The binder covered a surface made mostly of loops and strands on its target, a bacterial protein of the COG2343 family. Aromatic side chains, tyrosines above all, lay there beside a proline, a leucine and a scattering of charges. All structures and outcomes described here were computed, and none was checked by experiment.

Target sequence: MTATSKTVSGAELPSRLAEAPGRIRLEPVSGEVVVTMGDIQIARTRNAIRLHEGDYTPMIYVPAVDADFSGLTKTDHRTYCPLKGQASYYSVTAAGEPGVNAVWTYEDPFAEWADIKDHLAFYTDRIKVEEH

Starting design, a 94-residue minibinder: HKFSEEEIEELEKFQDEKEEKFKEFLKKQLEKGKITKKQVKKYLKQYKYLKELQIEVVKERPEQFKNLEDAKQIFIDYVEDKMYKRNGIKVSIR

In silico complex, binder last:
């Protein structure tokens, strides 16, 4: 299954805060993404989104429907992004301290970022995100 | 629009004041050998980006912020969160 032609391309998004040059751009990941922490497979998908922001390393967002929530525990940790809204967090339950709050999601992102609604992102210093 | 030009200027001054704390944090990390001079330059550039981003959001989406003090607290939290998420650095500028 190739990456879809969904409207996640940053070049096609309406301009303003989210689309100003060098801010945020979304594009589909063309292959399969497998997310693991140690022996724990967290997710596997062909529908991931790559988020580019300024000079930061791109971040991969994975549809929540493609994740295994039996190994995740929702926590009370919250952060706020002026562009996307409030992030909620999960811990990788069996992974101990490195798993604490290692996964975030925007349950109710601002409208222009609806494409990442119900997607998960990961701290890659602790969680392996592989593209195939 | 909820924020006057005076309030935006006060927010900018707040961000500049916190930038001095941010620089002090980076200096300590550099002295401890935890980051390099190259990383200090990178992180200062990223701080400037976050300052500019918030000012644009305050002007275009004032309803996201209850008042000026809320905007100040949100900026602190955002800087600390972003530095950890993208660089692995647990900074404190409160």
């Amino acid at each position: 299954m190739t990456a879809t032609s969904k409207t996640v391309s940053g070049a096609e998004l309406p301009s303003r805060l989210a689309e100003a040059p060098g801010r945020i751009r979304l594009e589909p990941v063309s292959g399969e993404v497998v997310v693991t922490m140690g022996d724990i497979q967290i997710a596997r998908t062909r529908n991931a989104i790559r988020l580019h922001e300024g000079d930061y390393t791109p971040m991969i967002y994975v549809p929540a429907v493609d994740a295994d929530f039996s190994g995740l525990t929702k926590t009370d940790h919250r952060t706020y992004c002026p562009l996307k809204g409030q992030a909620s967090y999960y811990s990788v339950t069996a992974a101990g301290e490195p798993g604490v709050n290692a996964v975030w999601t925007y349950e109710d992102p601002f409208a222009e970022w609806a494409d990442i609604k119900d997607h998960l992102a990961f701290y890659t210093d602790r969680i392996k995100v592989e593209e195939h | 629009h909820k924020f006057s030009e005076e309030e935006i200027e006060e927010l900018e001054k707040f961000q500049d004041e916190k930038e001095e704390k941010f620089k002090e944090f980076l200096k300590k990390q550099l002295e401890k050998g935890k980051i390099t001079k190259k990383q200090v330059k990178k992180y200062l550039k990223q701080y400037k980006y976050l300052k500019e981003l918030q000012i644009e959001v305050v002007k275009e989406r004032p309803e996201q912020f209850k008042n000026l003090e809320d905007a100040k607290q949100i900026f602190i939290d955002y800087v600390e969160d972003k530095m950890y998420k993208r660089n692995g650095i647990k900074v404190s500028i409160r």

The binder's second helix ran past target Asp55, Tyr56, Pro82 and Leu83, while its third helix reached target Tyr80, Tyr89, Trp104 and Tyr123. Both helices met target Glu53. Each mutant below carried one substitution in the binder and was compared with the working design, meaning the best design up to that point. Only a substitution that improved the prediction was carried forward.

## Lys85 to phenylalanine

K85F seemed to hurt predicted binding. In the starting design, Lys85 on the binder's third helix hydrogen-bonded to target Tyr89 and lay against target Trp104 and Tyr123. Phenylalanine might look suited to such aromatic neighbours, but it has no polar tip to make that bond. The mutant could not be placed reliably on the target, and lysine stayed.

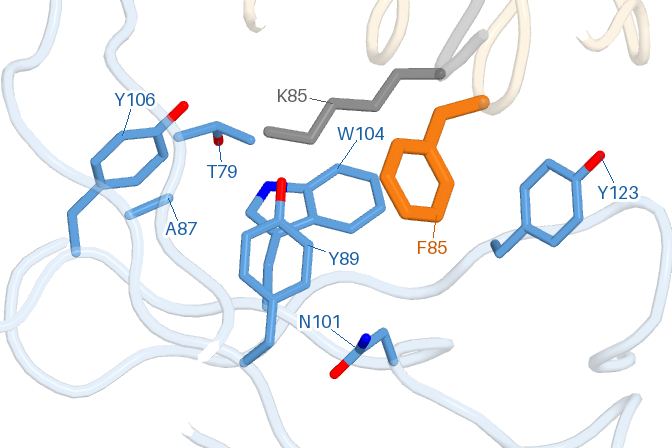
K85F near target Tyr89, Trp104 and Tyr123, with the old side chain in gray, the new one in orange and target residues in blue. Throughout, dashed lines are the polar contacts of just the one model drawn; the text counts only contacts that most of the models share.

## Lys85 to tryptophan

K85W was expected to weaken binding. Tryptophan can donate a hydrogen bond, but from a large, rigid ring that probably could not copy lysine's reach to target Tyr89. No dependable model of the complex emerged, and the substitution was dropped.

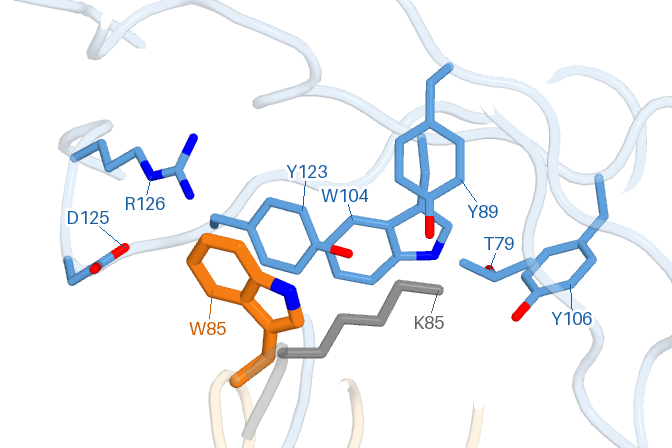
K85W among target Tyr89, Trp104, Tyr106 and Tyr123.

## Tyr78 to lysine

Predicted binding after Y78K was far worse than that of the working design. Binder Tyr78, on the third helix, had rested against target Cys81 and Pro82. Aromatic rings stack well on proline, and a thin, charged lysine presumably could not supply that broad face. The mutant's position on the target was uncertain, and tyrosine was retained.

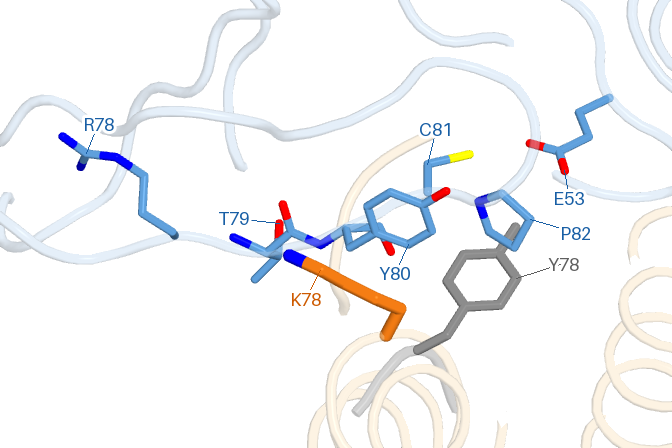
Y78K, laid onto the working design's pose, beside target Tyr80, Cys81 and Pro82.

## Gln46 to valine

Carrying Q46V, the binder was impaired in modelled binding. Gln46 on its second helix had leaned on target Tyr56. Valine is shorter and branches next to the backbone, so it may have lost that reach while also suiting the helix less well. With no trustworthy structure of the mutant, this remained an inference. Glutamine stayed.

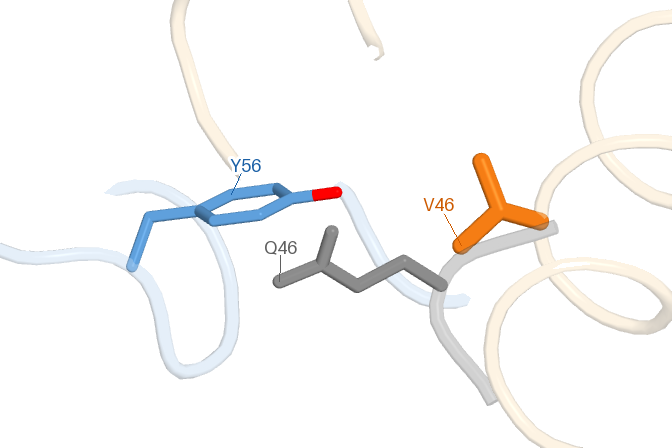
Q46V next to target Tyr56.

## Tyr84 to proline

Predicted affinity with Y84P was compromised. Binder Tyr84 had touched target Tyr123 and hydrogen-bonded to target Arg126, whereas the mutant settled into no clear binding arrangement. Proline lacks the backbone amide hydrogen that a helix needs, so it may have distorted the third helix right beside binder Lys85. It was not kept.

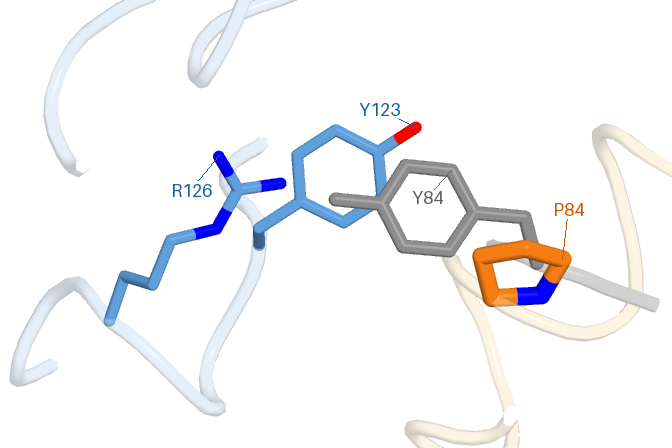
Y84P with target Tyr123 and Arg126.

## Lys85 to isoleucine

K85I was computed to be unfavorable for binding. Its contacts could not be read with confidence, but isoleucine has no means of replacing the hydrogen bond to target Tyr89. Aromatic and aliphatic replacements had now both fallen short, suggesting that this site preferred lysine's flexible stem and charged tip. The working design was still the starting one.

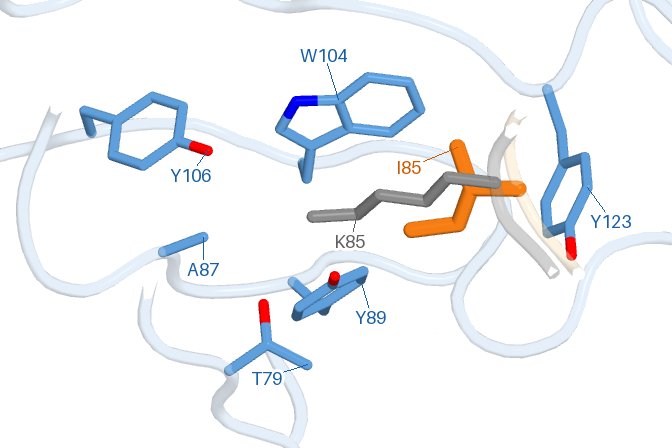
K85I facing target Tyr89, Trp104 and Tyr123.

## Val57 to tyrosine

V57Y seemed to do little to predicted binding. Val57 on the binder's second helix sat against target Pro82. Tyrosine kept that contact, spread onto target Leu17, Tyr80 and Phe110, and hydrogen-bonded to that same Tyr80. The contacts did not explain why this wider coverage brought no gain, and valine remained.

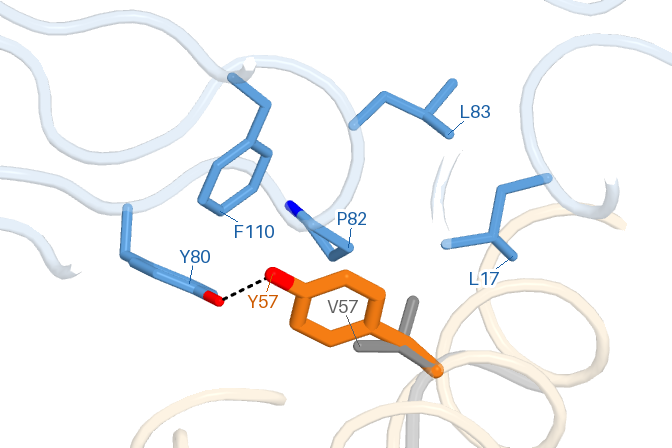
V57Y amid target Leu17, Tyr80, Pro82 and Phe110.

## Gln46 to isoleucine

Q46I was expected to weaken binding. The mutant gave no reliable picture of what replaced glutamine's contact with target Tyr56, and it was set aside. Isoleucine is longer than valine but likewise nonpolar and branched near the backbone, so glutamine's polarity or unbranched stem may have been what mattered.

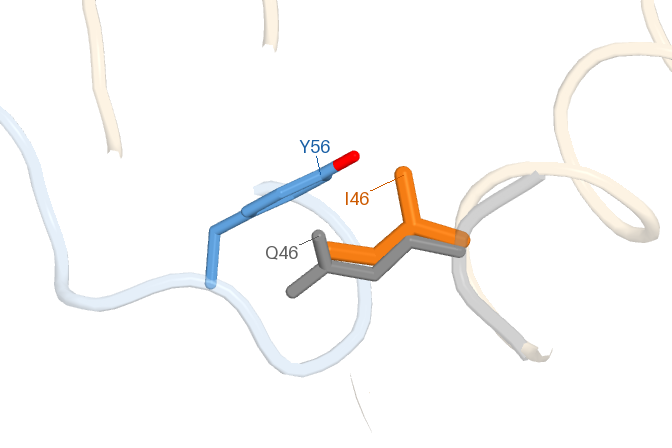
Q46I, superimposed on the working design's pose, near target Tyr56.

## Glu56 to arginine

Modelled binding after E56R was worse than that of the working design. Binder Glu56, on the second helix, only grazed target Leu17, too little to account for the loss. Target Arg23 lay nearby and might have repelled an incoming arginine, although the mutant's placement was too doubtful to tell. Glutamate was retained.

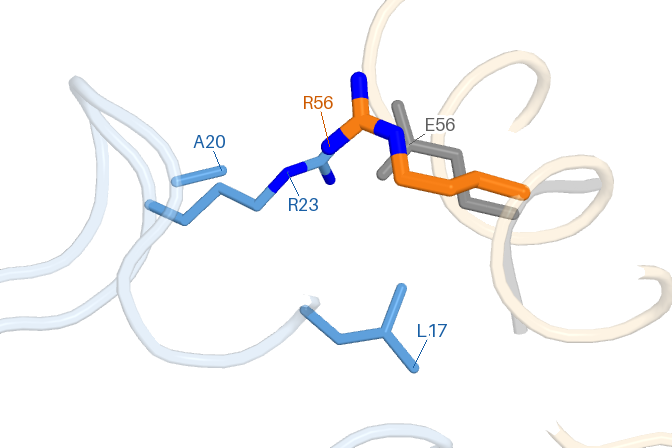
E56R, overlaid on the working design's pose, with target Leu17, Ala20 and Arg23.

## Arg86 to alanine

Carrying R86A, the binder was essentially unchanged in predicted binding. Arg86 on its third helix formed a salt bridge with target Glu53, lay against target Tyr56 and hydrogen-bonded to the backbone of target Thr57. Alanine kept only the Tyr56 contact. Arginine's polar bonds perhaps barely repaid the cost of ordering a long side chain and stripping away its water. With no gain, alanine was not adopted.

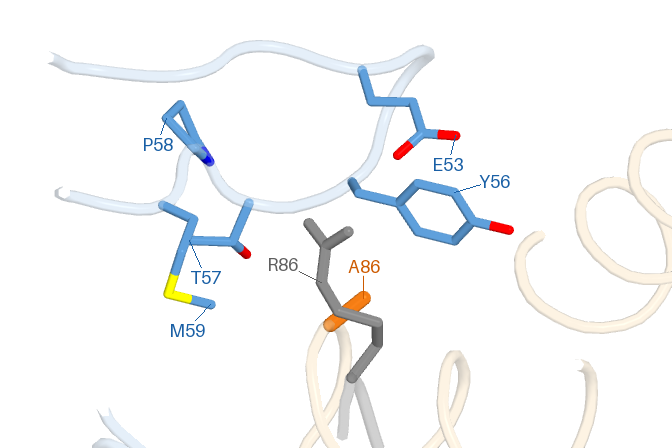
R86A beside target Glu53, Tyr56 and Thr57.

## Val57 to phenylalanine

Computed affinity with V57F was about unaltered. The ring reached target Tyr80 and Phe110 as well as target Pro82, which valine already touched. As with tyrosine, a larger side chain fitted without evident benefit, so valine stayed.

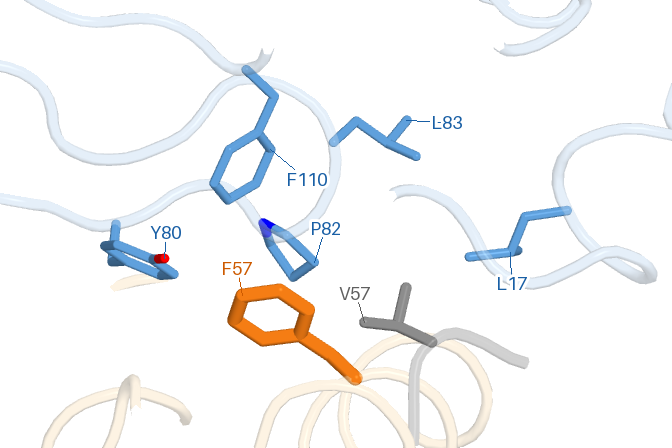
V57F near target Tyr80, Pro82 and Phe110.

## Arg86 to histidine

R86H was predicted to be favorable for binding. Histidine gave up the salt bridge to target Glu53, preserved the contact with target Tyr56 and the bond to the backbone of target Thr57, and added packing against target Met59. A compact polar ring may have filled this spot more fully than alanine and at less cost than arginine. R86H entered the working design.

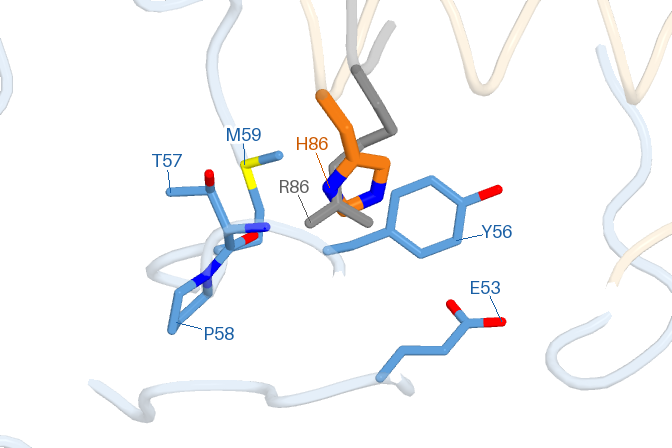
R86H with target Glu53, Tyr56, Thr57 and Met59.

## Tyr49 to phenylalanine

Y49F seemed to hurt modelled binding. Tyr49 on the binder's second helix lay against target Arg23, Glu53 and Tyr56 and hydrogen-bonded to the glutamate. Phenylalanine retained only the Arg23 contact. Elsewhere, binder Leu53 parted from target Arg23, and binder His86 from target Met59. Since only a hydroxyl had been removed, that group probably anchored the ring and helped seat its neighbours. Tyrosine was kept.

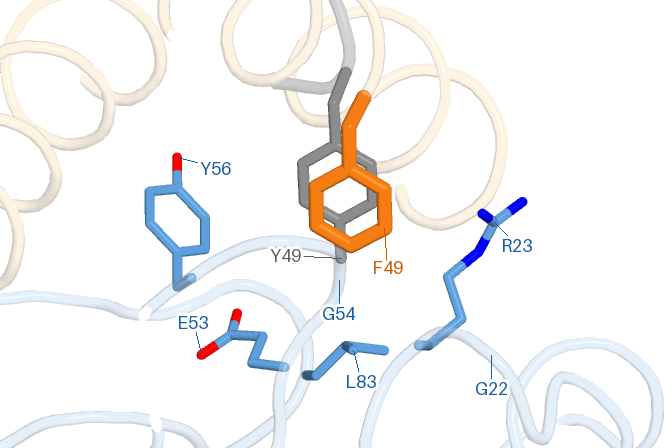
Y49F facing target Arg23, Glu53 and Tyr56.

## Lys82 to alanine

K82A was expected to leave binding much as it was. Binder Lys82, on the third helix, formed a salt bridge with target Glu53 and touched target Tyr56, but also sat near the like charge of target Lys84. Alanine merely brushed Tyr56, while binder Lys85 lost its packing against target Tyr89 and binder His86 its bond to target Thr57. Relief from repulsion may have offset these losses. The working design kept lysine.

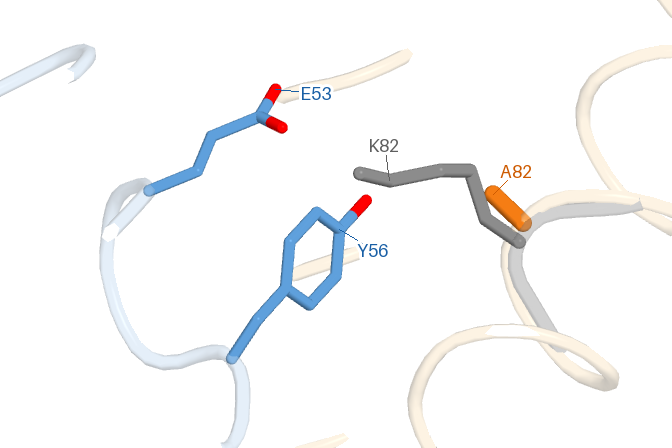
K82A next to target Glu53 and Tyr56.

## Lys82 to tyrosine

Predicted binding after K82Y was far worse than that of the working design. The new ring touched and hydrogen-bonded to target Tyr56, but the salt bridge to target Glu53 was gone. Binder Tyr49, Leu53 and Lys85 also lost their packing against target Tyr56, Arg23 and Tyr89, respectively. Alanine had shed the same salt bridge without penalty, so the ring's bulk was the likelier cause. The mutant was discarded.

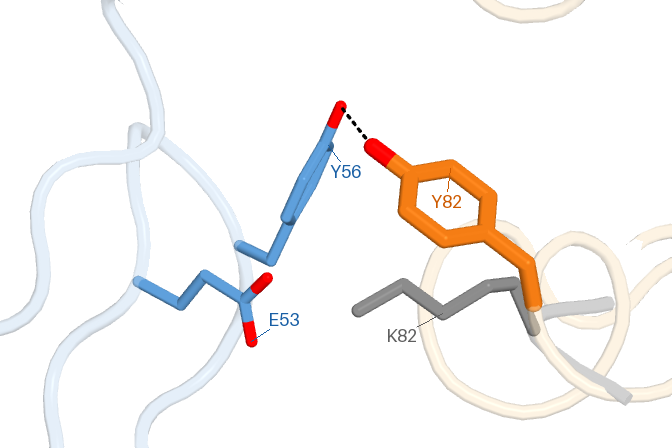
K82Y beside target Glu53 and Tyr56.

## Tyr84 to serine

Computed affinity with Y84S was improved. Serine lost the hydrogen bond to target Arg126 and scarcely reached target Tyr123, so the contacts did not explain the gain. A small polar residue may simply have been easier to accommodate. The result also suggested that proline's drawback had been its backbone effect more than the missing ring. Y84S joined R86H in the working design.

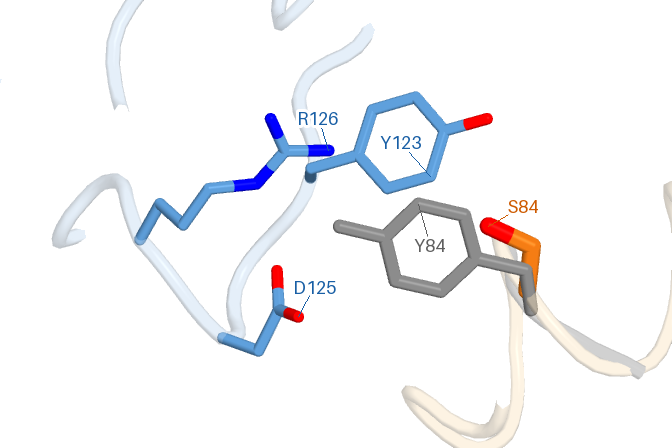
Y84S near target Tyr123, Asp125 and Arg126.

## Lys82 to glutamine

K82Q had no clear effect on predicted binding. Glutamine hydrogen-bonded to target Tyr56 and, being neutral, removed both the salt bridge to target Glu53 and the repulsion from target Lys84. Binder Tyr49 and Ile74 lost their packing against target Tyr56 and Tyr80, and binder Arg61 its salt bridge with target Glu112. Gains and losses apparently balanced, as with alanine, and lysine stayed.

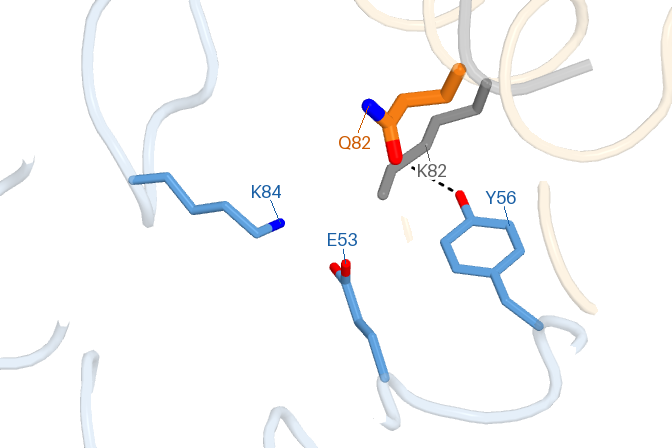
K82Q among target Glu53, Tyr56 and Lys84.

## Leu53 to threonine

L53T seemed to help predicted binding. Leu53 on the binder's second helix had rested on target Leu83. Threonine held that contact, lay against target Arg23 and added a hydrogen bond to it. Its methyl and hydroxyl groups plausibly suited this border between nonpolar and charged surface. Farther away, binder Ser84 gained a hydrogen bond to target Tyr123, while binder His86 lost its bond to the backbone of target Thr57. L53T was carried forward.

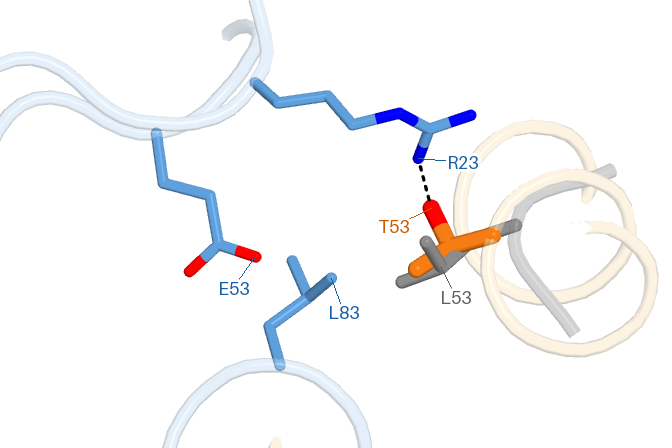
L53T with target Arg23, Glu53 and Leu83.

## What the predictions favored

The best design overall was L53T+Y84S+R86H, with a confidently modelled interface and far better predicted binding than the start.

Final sequence: HKFSEEEIEELEKFQDEKEEKFKEFLKKQLEKGKITKKQVKKYLKQYKYLKETQIEVVKERPEQFKNLEDAKQIFIDYVEDKMSKHNGIKVSIR

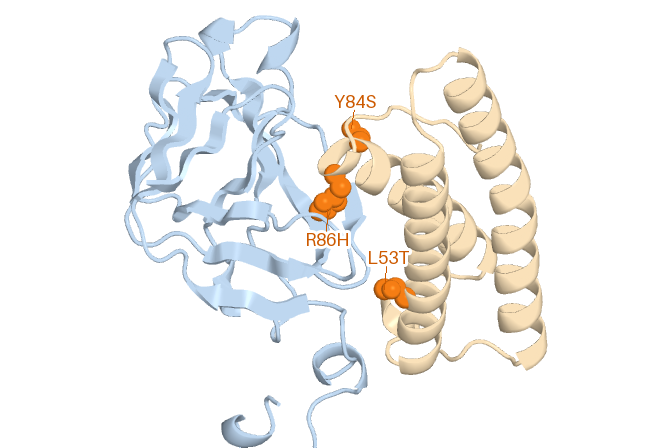
The final complex, with the target in pale blue, the binder in pale orange and the side chains of L53T+Y84S+R86H as orange spheres.

The predictions favored a binder anchored by Tyr78, with its ring on target Pro82, and by Tyr49, with its hydroxyl directed at target Glu53. They also preferred long, flexible polar side chains against the target's aromatic rings: binder Gln46 on target Tyr56, and binder Lys85 among target Tyr89, Trp104 and Tyr123. Complementary charges surrounded these anchors in the final model, where binder Lys45, Glu56, Glu60 and Arg61 paired with target Asp55, Arg23, Arg16 and Glu112, respectively.

Compact polar residues did best at binder positions 53, 84 and 86: threonine by target Arg23, serine by target Tyr123 and histidine on target Tyr56. Binder position 57 accepted valine or an aromatic ring about equally, and position 82 accepted lysine, alanine or glutamine.

The binder changes that the predictions opposed most were lysine in place of the ring at 78 and a bulky tyrosine at 82. They also disfavored large hydrophobic residues at 85, branched nonpolar ones at 46, loss of the hydroxyl at 49, a reversed charge at 56 and proline within the helix at 84.